# Shaping a minibinder against a molybdate-binding protein

The target was the substrate-binding protein of a Pseudomonadota molybdate ABC transporter, possibly a single domain of it. Such proteins capture molybdate for import into the cell.

Target sequence: MDVFVSADEAFMDKGVKEGVILPATRLDLVSNRVVVIVPADSPLSMDSLASLAQPGVKRIAFGNPAMPNAKYAEMAIKAAGLWGQLQPKFVLCATVVQSLNYVAQGDVDAGFVFATDAATAPGKVKVAFTVPVREPIVYPVAEVAKAPHPQLAEAFIAYLLSPDGQAIFHHYGFLPPPGAR

The site comprised an exposed strand at the target's N-terminus and an adjoining hydrophobic surface. The 67-residue binder paired its second strand with the target's and laid two helices alongside.

Starting binder: MRLNVLIQAPSLEEASRRFVLAFLDNFGRYPSPDTTMRITIDFTDADGDRRISADEAAALLRRSERQ

The two are predicted to dock like this:
Amino acid sequence: MDVFVSADEAFMDKGVKEGVILPATRLDLVSNRVVVIVPADSPLSMDSLASLAQPGVKRIAFGNPAMPNAKYAEMAIKAAGLWGQLQPKFVLCATVVQSLNYVAQGDVDAGFVFATDAATAPGKVKVAFTVPVREPIVYPVAEVAKAPHPQLAEAFIAYLLSPDGQAIFHHYGFLPPPGAR
Amino acid sequence: MRLNVLIQAPSLEEASRRFVLAFLDNFGRYPSPDTTMRITIDFTDADGDRRISADEAAALLRRSERQ
Repeated sequence: MDVFVSADEAFMDKGVKEGVILPATRLDLVSNRVVVIVPADSPLSMDSLASLAQPGVKRIAFGNPAMPNAKYAEMAIKAAGLWGQLQPKFVLCATVVQSLNYVAQGDVDAGFVFATDAATAPGKVKVAFTVPVREPIVYPVAEVAKAPHPQLAEAFIAYLLSPDGQAIFHHYGFLPPPGAR
Repeated sequence: MRLNVLIQAPSLEEASRRFVLAFLDNFGRYPSPDTTMRITIDFTDADGDRRISADEAAALLRRSERQ
């Protein structure tokens, strides 16, 4: 059986236009959030984007601008009017693993990652706060058009949306979709 | 970018874990925010040696729906 998933709603919209998915089967599957992480033993008080401007925060791990977590973080920082203050502090990281390692080792004072990324390094980093984003970070799912066994695909998506399926996602740091039962 | 992912698993819970791991591995890894995945799921026997039938897969999924 086949299911189609997207990193955002826009590319799912493209799948609809191209006839790749069954549009009536499109659902929001899970959500995520952008967080600021700090070393587990960080003494700094940080509860908002503005607190990253404090003199004690000298270096901030920031992802590749093409990556989704960095795009959401950039939008939020610009919306808060803080881009000019924070951008000089950025240490650009090629991967999430590099960002996590820099924070865990204390090579930077803070970093931007997804909550799911932070969940891979328990005890080495801690979440300081959730970054406010204008739109929910949501991963849509749909059935593939003309794929074999469409009834199996429907049942599997229903399981993923059930409490048991969502518990598996939650274990890895995902959140329920907006408006989940 | 569009990815094609094959998941073979002996249970619904394992297939679901591997499904979630595909999200973790792919959505933060690439420079493009336009990543999509077509994920093919094939259920196998307990040892992973052969695929179970569509009727067996349907029965497995029906049992989970009672919860």

All structures and outcomes here came from computational prediction, and real binding may differ. Each round made substitutions in the template, the best design up to that point.

## The paired strand and its surroundings

Round 1 combined M37->K, I39->L and I41->W. The original residues made backbone hydrogen bonds to target V5, V3 and M1, respectively, and their side chains also met that strand, with I41 reaching target F156. The variant was a far poorer predicted binder. It had no reliable placement on the target, perhaps because this tight seam could not accommodate added charge and bulk.

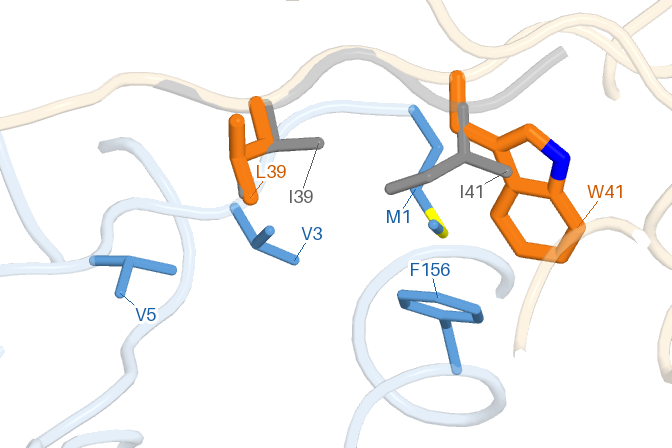
I41->W and I39->L beside target M1, V3, V5 and F156, with old side chains gray, new ones orange and target residues blue. Each close-up shows one of several predicted models, with close polar atoms joined by dashes; a bond that most other predictions lack is treated as absent in the text.

Round 2 made R38->Y, T40->S and L61->V. Binder R38 had formed a salt bridge and T40 a hydrogen bond with target D2, while L61 had touched target L152, A155 and F156. The set was expected to hurt. Tyrosine found hydrophobic partners, including target F4 and V20, but both bonds to D2 vanished and valine kept only A155. Either loss could have mattered.

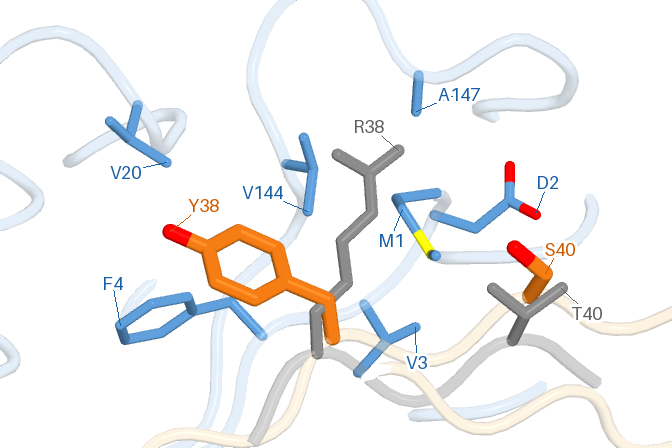
R38->Y and T40->S near target D2, F4, V20 and V144.

Round 3 paired R2->I with T35->V, replacing a salt bridge partner of target E18 and a residue whose backbone bonded to target A7. This was predicted to impair binding. Isoleucine rested on target F4, which apparently did not make up for losing the salt bridge and the backbone bond.

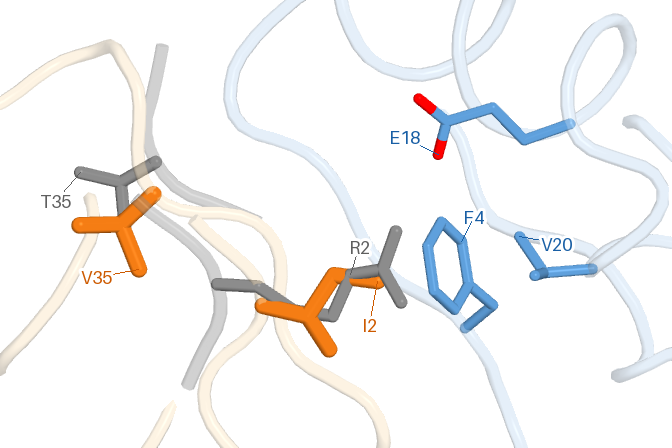
R2->I and T35->V, with target F4, E18 and V20.

In round 4, P31->A, M37->F and I41->V altered a proline grazing target A66 and M67, the methionine on target V5, and the isoleucine against target M1, V3 and F156. A poorer predicted binder resulted. The backbone bonds survived, but phenylalanine lost side-chain contact with V5 and valine with V3, suggesting that strand pairing also needed well-fitted side chains.

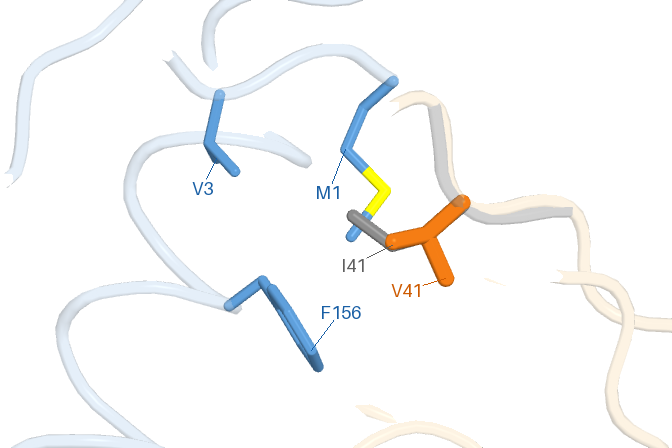
I41->V beside target M1, V3 and F156.

Round 5 introduced R17->I, R38->L and L61->K. Binder R17 had brushed target I168 and Y172, R38 had paired with target D2, and L61 had covered target L152, A155 and F156. These changes were expected to hurt. Isoleucine settled on I168 and lysine formed a salt bridge with target E154, yet the D2 bridge and the contacts of position 61 with L152 and F156 disappeared, echoing round 2.

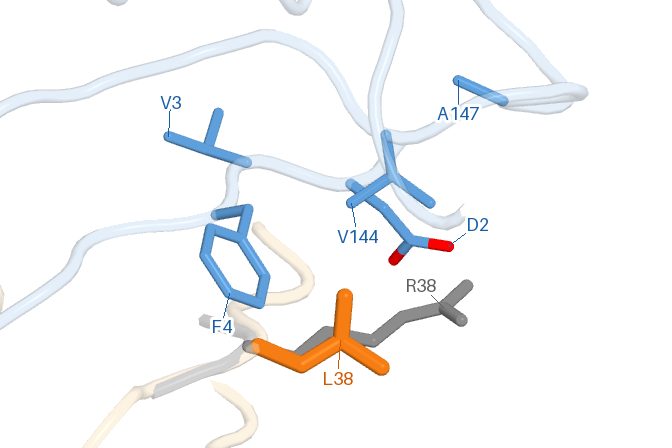
R38->L near target D2, F4 and V144.

Round 6 tested T36->A alone, where threonine lay against target F4, S6 and F11. It was predicted to improve binding and entered the template. Alanine kept the same partners, so the contacts offered no explanation. A smaller side chain without a hydroxyl may have sat more easily between the aromatic rings.

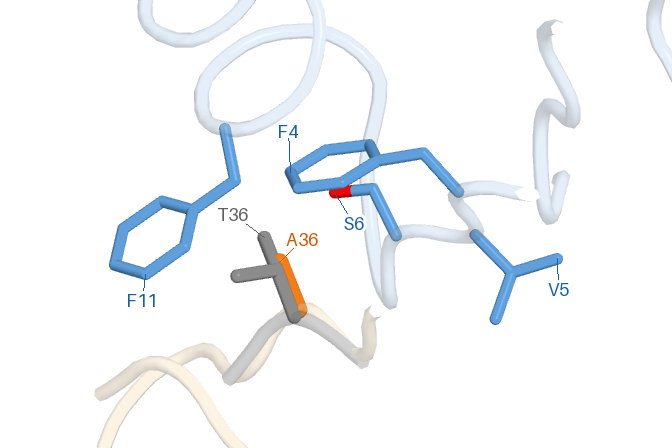
T36->A among target F4, S6 and F11.

## The helices and the central loop

Round 7 brought together L12->I, P31->L and A58->L. Binder L12 had rested on target F156 and Y159, P31 on target M67, and A58 only lightly on target L152. The combination was expected to hurt severely. L58 reached target Q151 and L152, but I12 lost F156 and L31 had no stable partner, so both the first helix and the loop may have fitted less well.

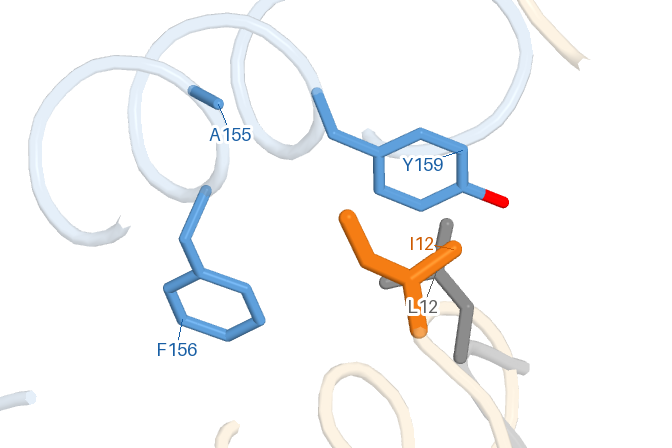
L12->I beside target A155, F156 and Y159.

Round 8 isolated A58->L, again enlarging the alanine near target L152. This gave a poorer predicted binder, though the drop was smaller than in round 7. Leucine touched target Q151 and L152, while binder F43 left target M1. The extra bulk may have disturbed the neighboring strand end.

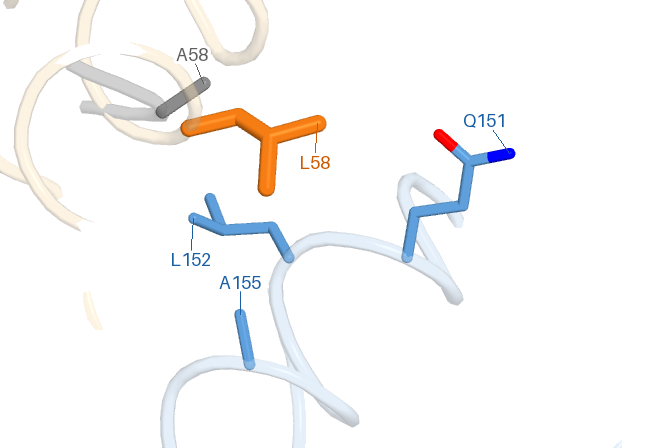
A58->L next to target Q151, L152 and A155.

Round 9 made L12->P, F23->M and G28->H. Binder L12 had contacted target F156 and Y159, F23 had filled a pocket of target V5, L29, V30, Y139, F169 and F174, and G28 had skimmed target F114 and residues 67 to 69. The variant was a better predicted binder and became the template. Proline retained only Y159, and methionine gave up L29 and V30. Histidine, however, lay against F114 and Y139 and hydrogen-bonded to the latter. That was a plausible source of the gain, although no substitution was tested separately.

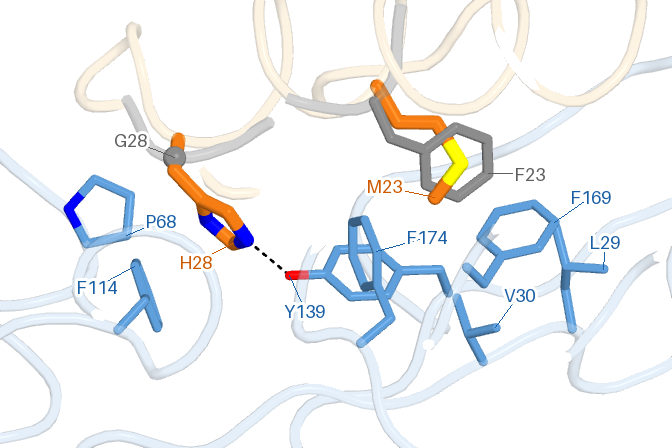
F23->M and G28->H among target L29, V30, F114, Y139, F169 and F174.

Round 10 applied E13->Q, A15->E and A54->L to residues touching target I168, F156 and H149, respectively. Together they were predicted to impair binding. The binder docked differently, with E15 against target F114 and neither Q13 nor L54 holding a lasting contact. A charge facing the F156 ring may have disfavored the original arrangement.

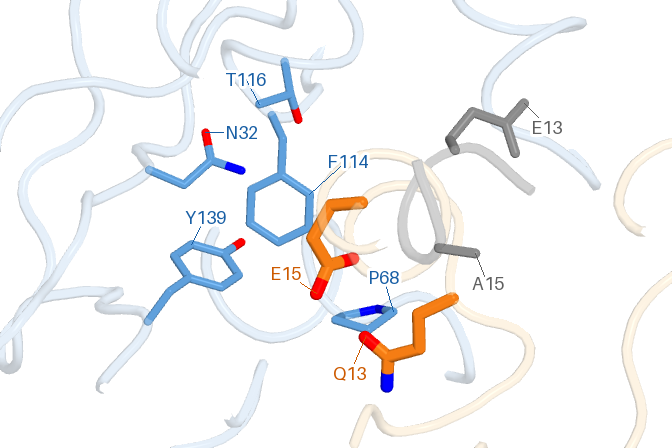
A15->E and E13->Q with target P68, F114, T116 and Y139, the template binder superimposed on the variant's pose.

In round 11, F27->N and M37->E placed polar groups where phenylalanine had spanned target V5, S6, A7 and Y139 and methionine had covered V5. The pair was expected to hurt. Asparagine hydrogen-bonded to Y139, but binder H28 lost its own bond there, turning to target D117, and binder T35 lost its backbone bond to A7. Neither new side chain covered V5, which probably favored nonpolar neighbors.

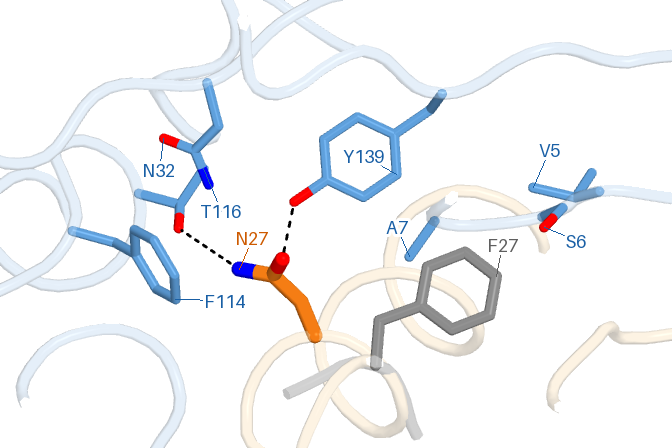
F27->N near target V5, S6, A7 and Y139.

## The loop and strand junction, and the helix contacts

Round 12 combined P31->A and I39->V, at residues touching target A66 and V5, respectively. Predicted binding was essentially unchanged, and the template stayed. Both side-chain contacts faded, but valine preserved the backbone bond to target V3, suggesting that these two side chains contributed little.

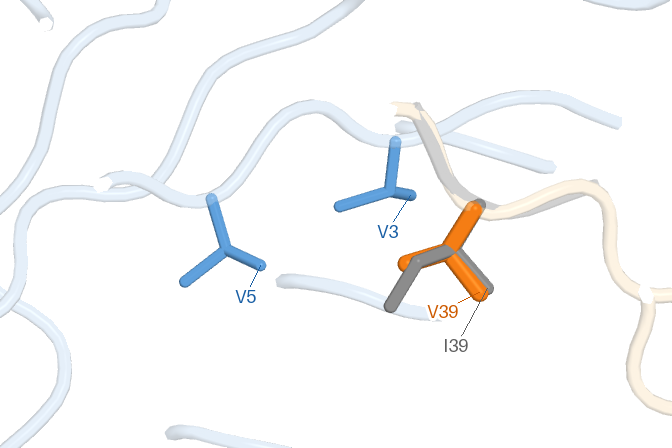
I39->V beside target V3 and V5.

Round 13 lengthened the acidic residue beside target F11 through D34->E. This was expected neither to help nor to hurt, and it was not retained. Glutamate kept the same contact and charge, which probably explained the tolerance.

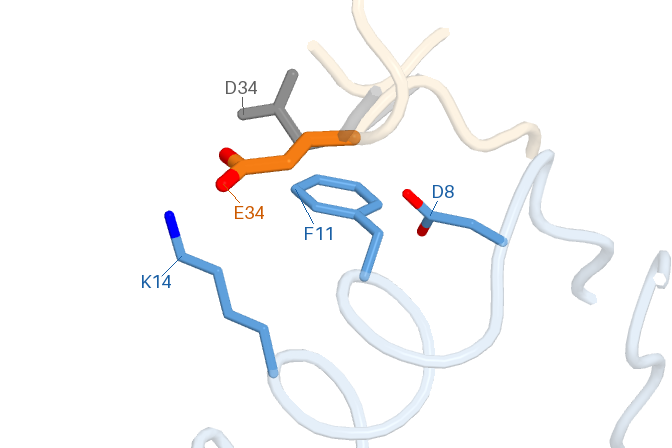
D34->E near target D8, F11 and K14.

Round 14 joined P12->V, at the proline on target Y159, with T35->V, at the threonine whose backbone bonded to target A7. The pair was expected to help, and both were carried forward. V12 regained target F156 and, unlike in round 3, V35 kept the A7 bond. Binder R29 also formed a salt bridge with target D117, and binder L61 returned to target L152. Valine's preference for strands may have steadied the pairing, but its effect was not isolated and apparently depended on context.

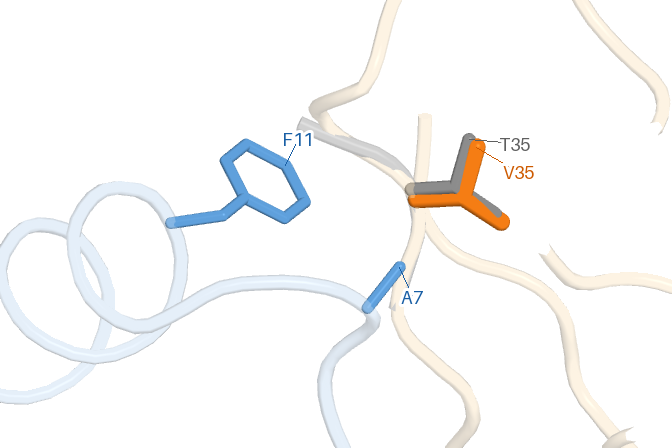
T35->V beside target A7 and F11.

Round 15 made R2->V, F27->T and A58->L. Binder R2 had touched target F4 and F11 and paired with E18, F27 had spanned target V5, S6, A7 and Y139, and A58 had grazed target L152. The design was a poorer predicted binder. L58 met L152, but the E18 bridge was gone, threonine kept only Y139, and binder H28 lost its hydrogen bond. All three positions had featured in earlier setbacks, so each could have contributed.

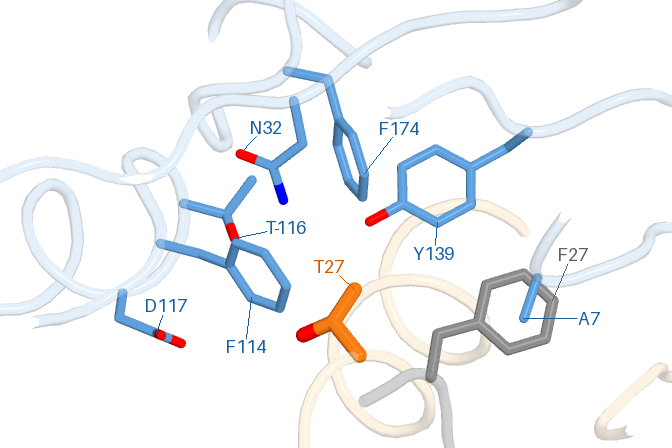
F27->T near target A7, F114 and Y139.

Round 16 tested V12->P and M37->L, where valine touched target F156 and Y159 and methionine touched target V5. Predicted binding stayed about level, leaving the template in place. Proline lost F156, while leucine kept both the backbone bond and the side-chain contact with V5. A flexible aliphatic residue seemed sufficient at position 37.

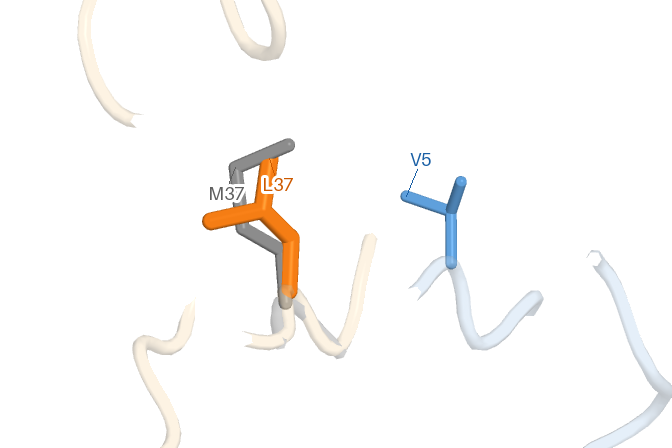
M37->L against target V5.

Round 17 combined V12->P, L21->E and P33->D. Binder V12 had met target F156 and Y159, L21 had leaned on target Y172, and P33 had brushed target A7 and D8. No appreciable change in binding was predicted, and none of these was adopted. Proline again lost F156, glutamate hardly reached Y172, and aspartate touched target P68. Positions 21 and 33 were probably peripheral enough to accept charge.

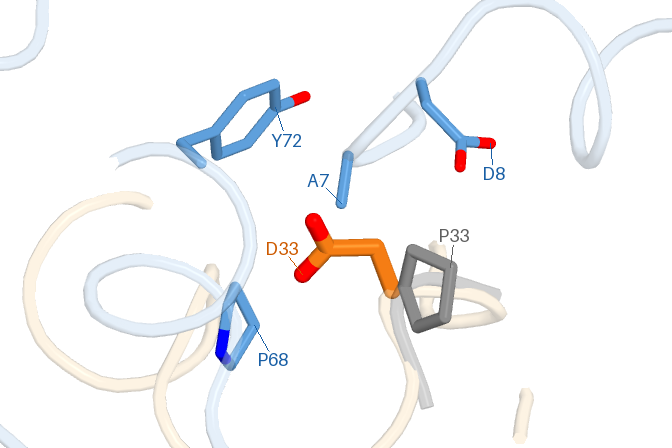
P33->D near target A7, D8, P68 and Y72.

## What the target favored

The best design, from round 14, was a far better predicted binder than the start and had a confidently modelled interface. Relative to the start, it carried L12->V, F23->M, G28->H, T35->V and T36->A.

Best binder: MRLNVLIQAPSVEEASRRFVLAMLDNFHRYPSPDVAMRITIDFTDADGDRRISADEAAALLRRSERQ

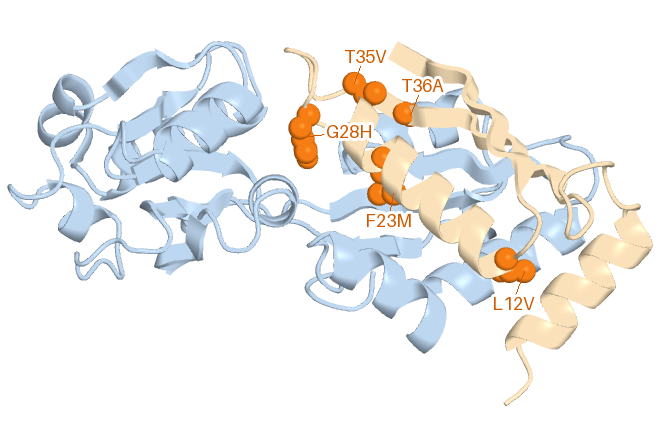
The whole final complex, with the target pale blue, the binder pale orange and side chains differing from the start as orange spheres.

The predictions favored unbroken backbone pairing of binder positions 35 to 41 with the target's first strand. Aliphatic side chains suited positions 37, 39 and 41, and alanine suited 36, the only gain traced to a single substitution. Arginines at 2 and 38 and threonine at 40 supplied polar partners for target E18 and D2.

On the hydrophobic surface, the preferred design used binder F19, V20, M23 and L24, though only position 23 among them was varied. The predictions also favored phenylalanine at 27 and histidine at 28 around target Y139, and leucine at 61 against target L152 and F156. Binder positions 12, 21, 33 and 34 appeared more tolerant.

The clearest change to avoid was leucine at 58. Evidence from combined substitutions also argued against charged or aromatic residues at 37, tryptophan at 41, glutamate at 15, small polar residues at 27, and trading either arginine's salt bridge for hydrophobic contact.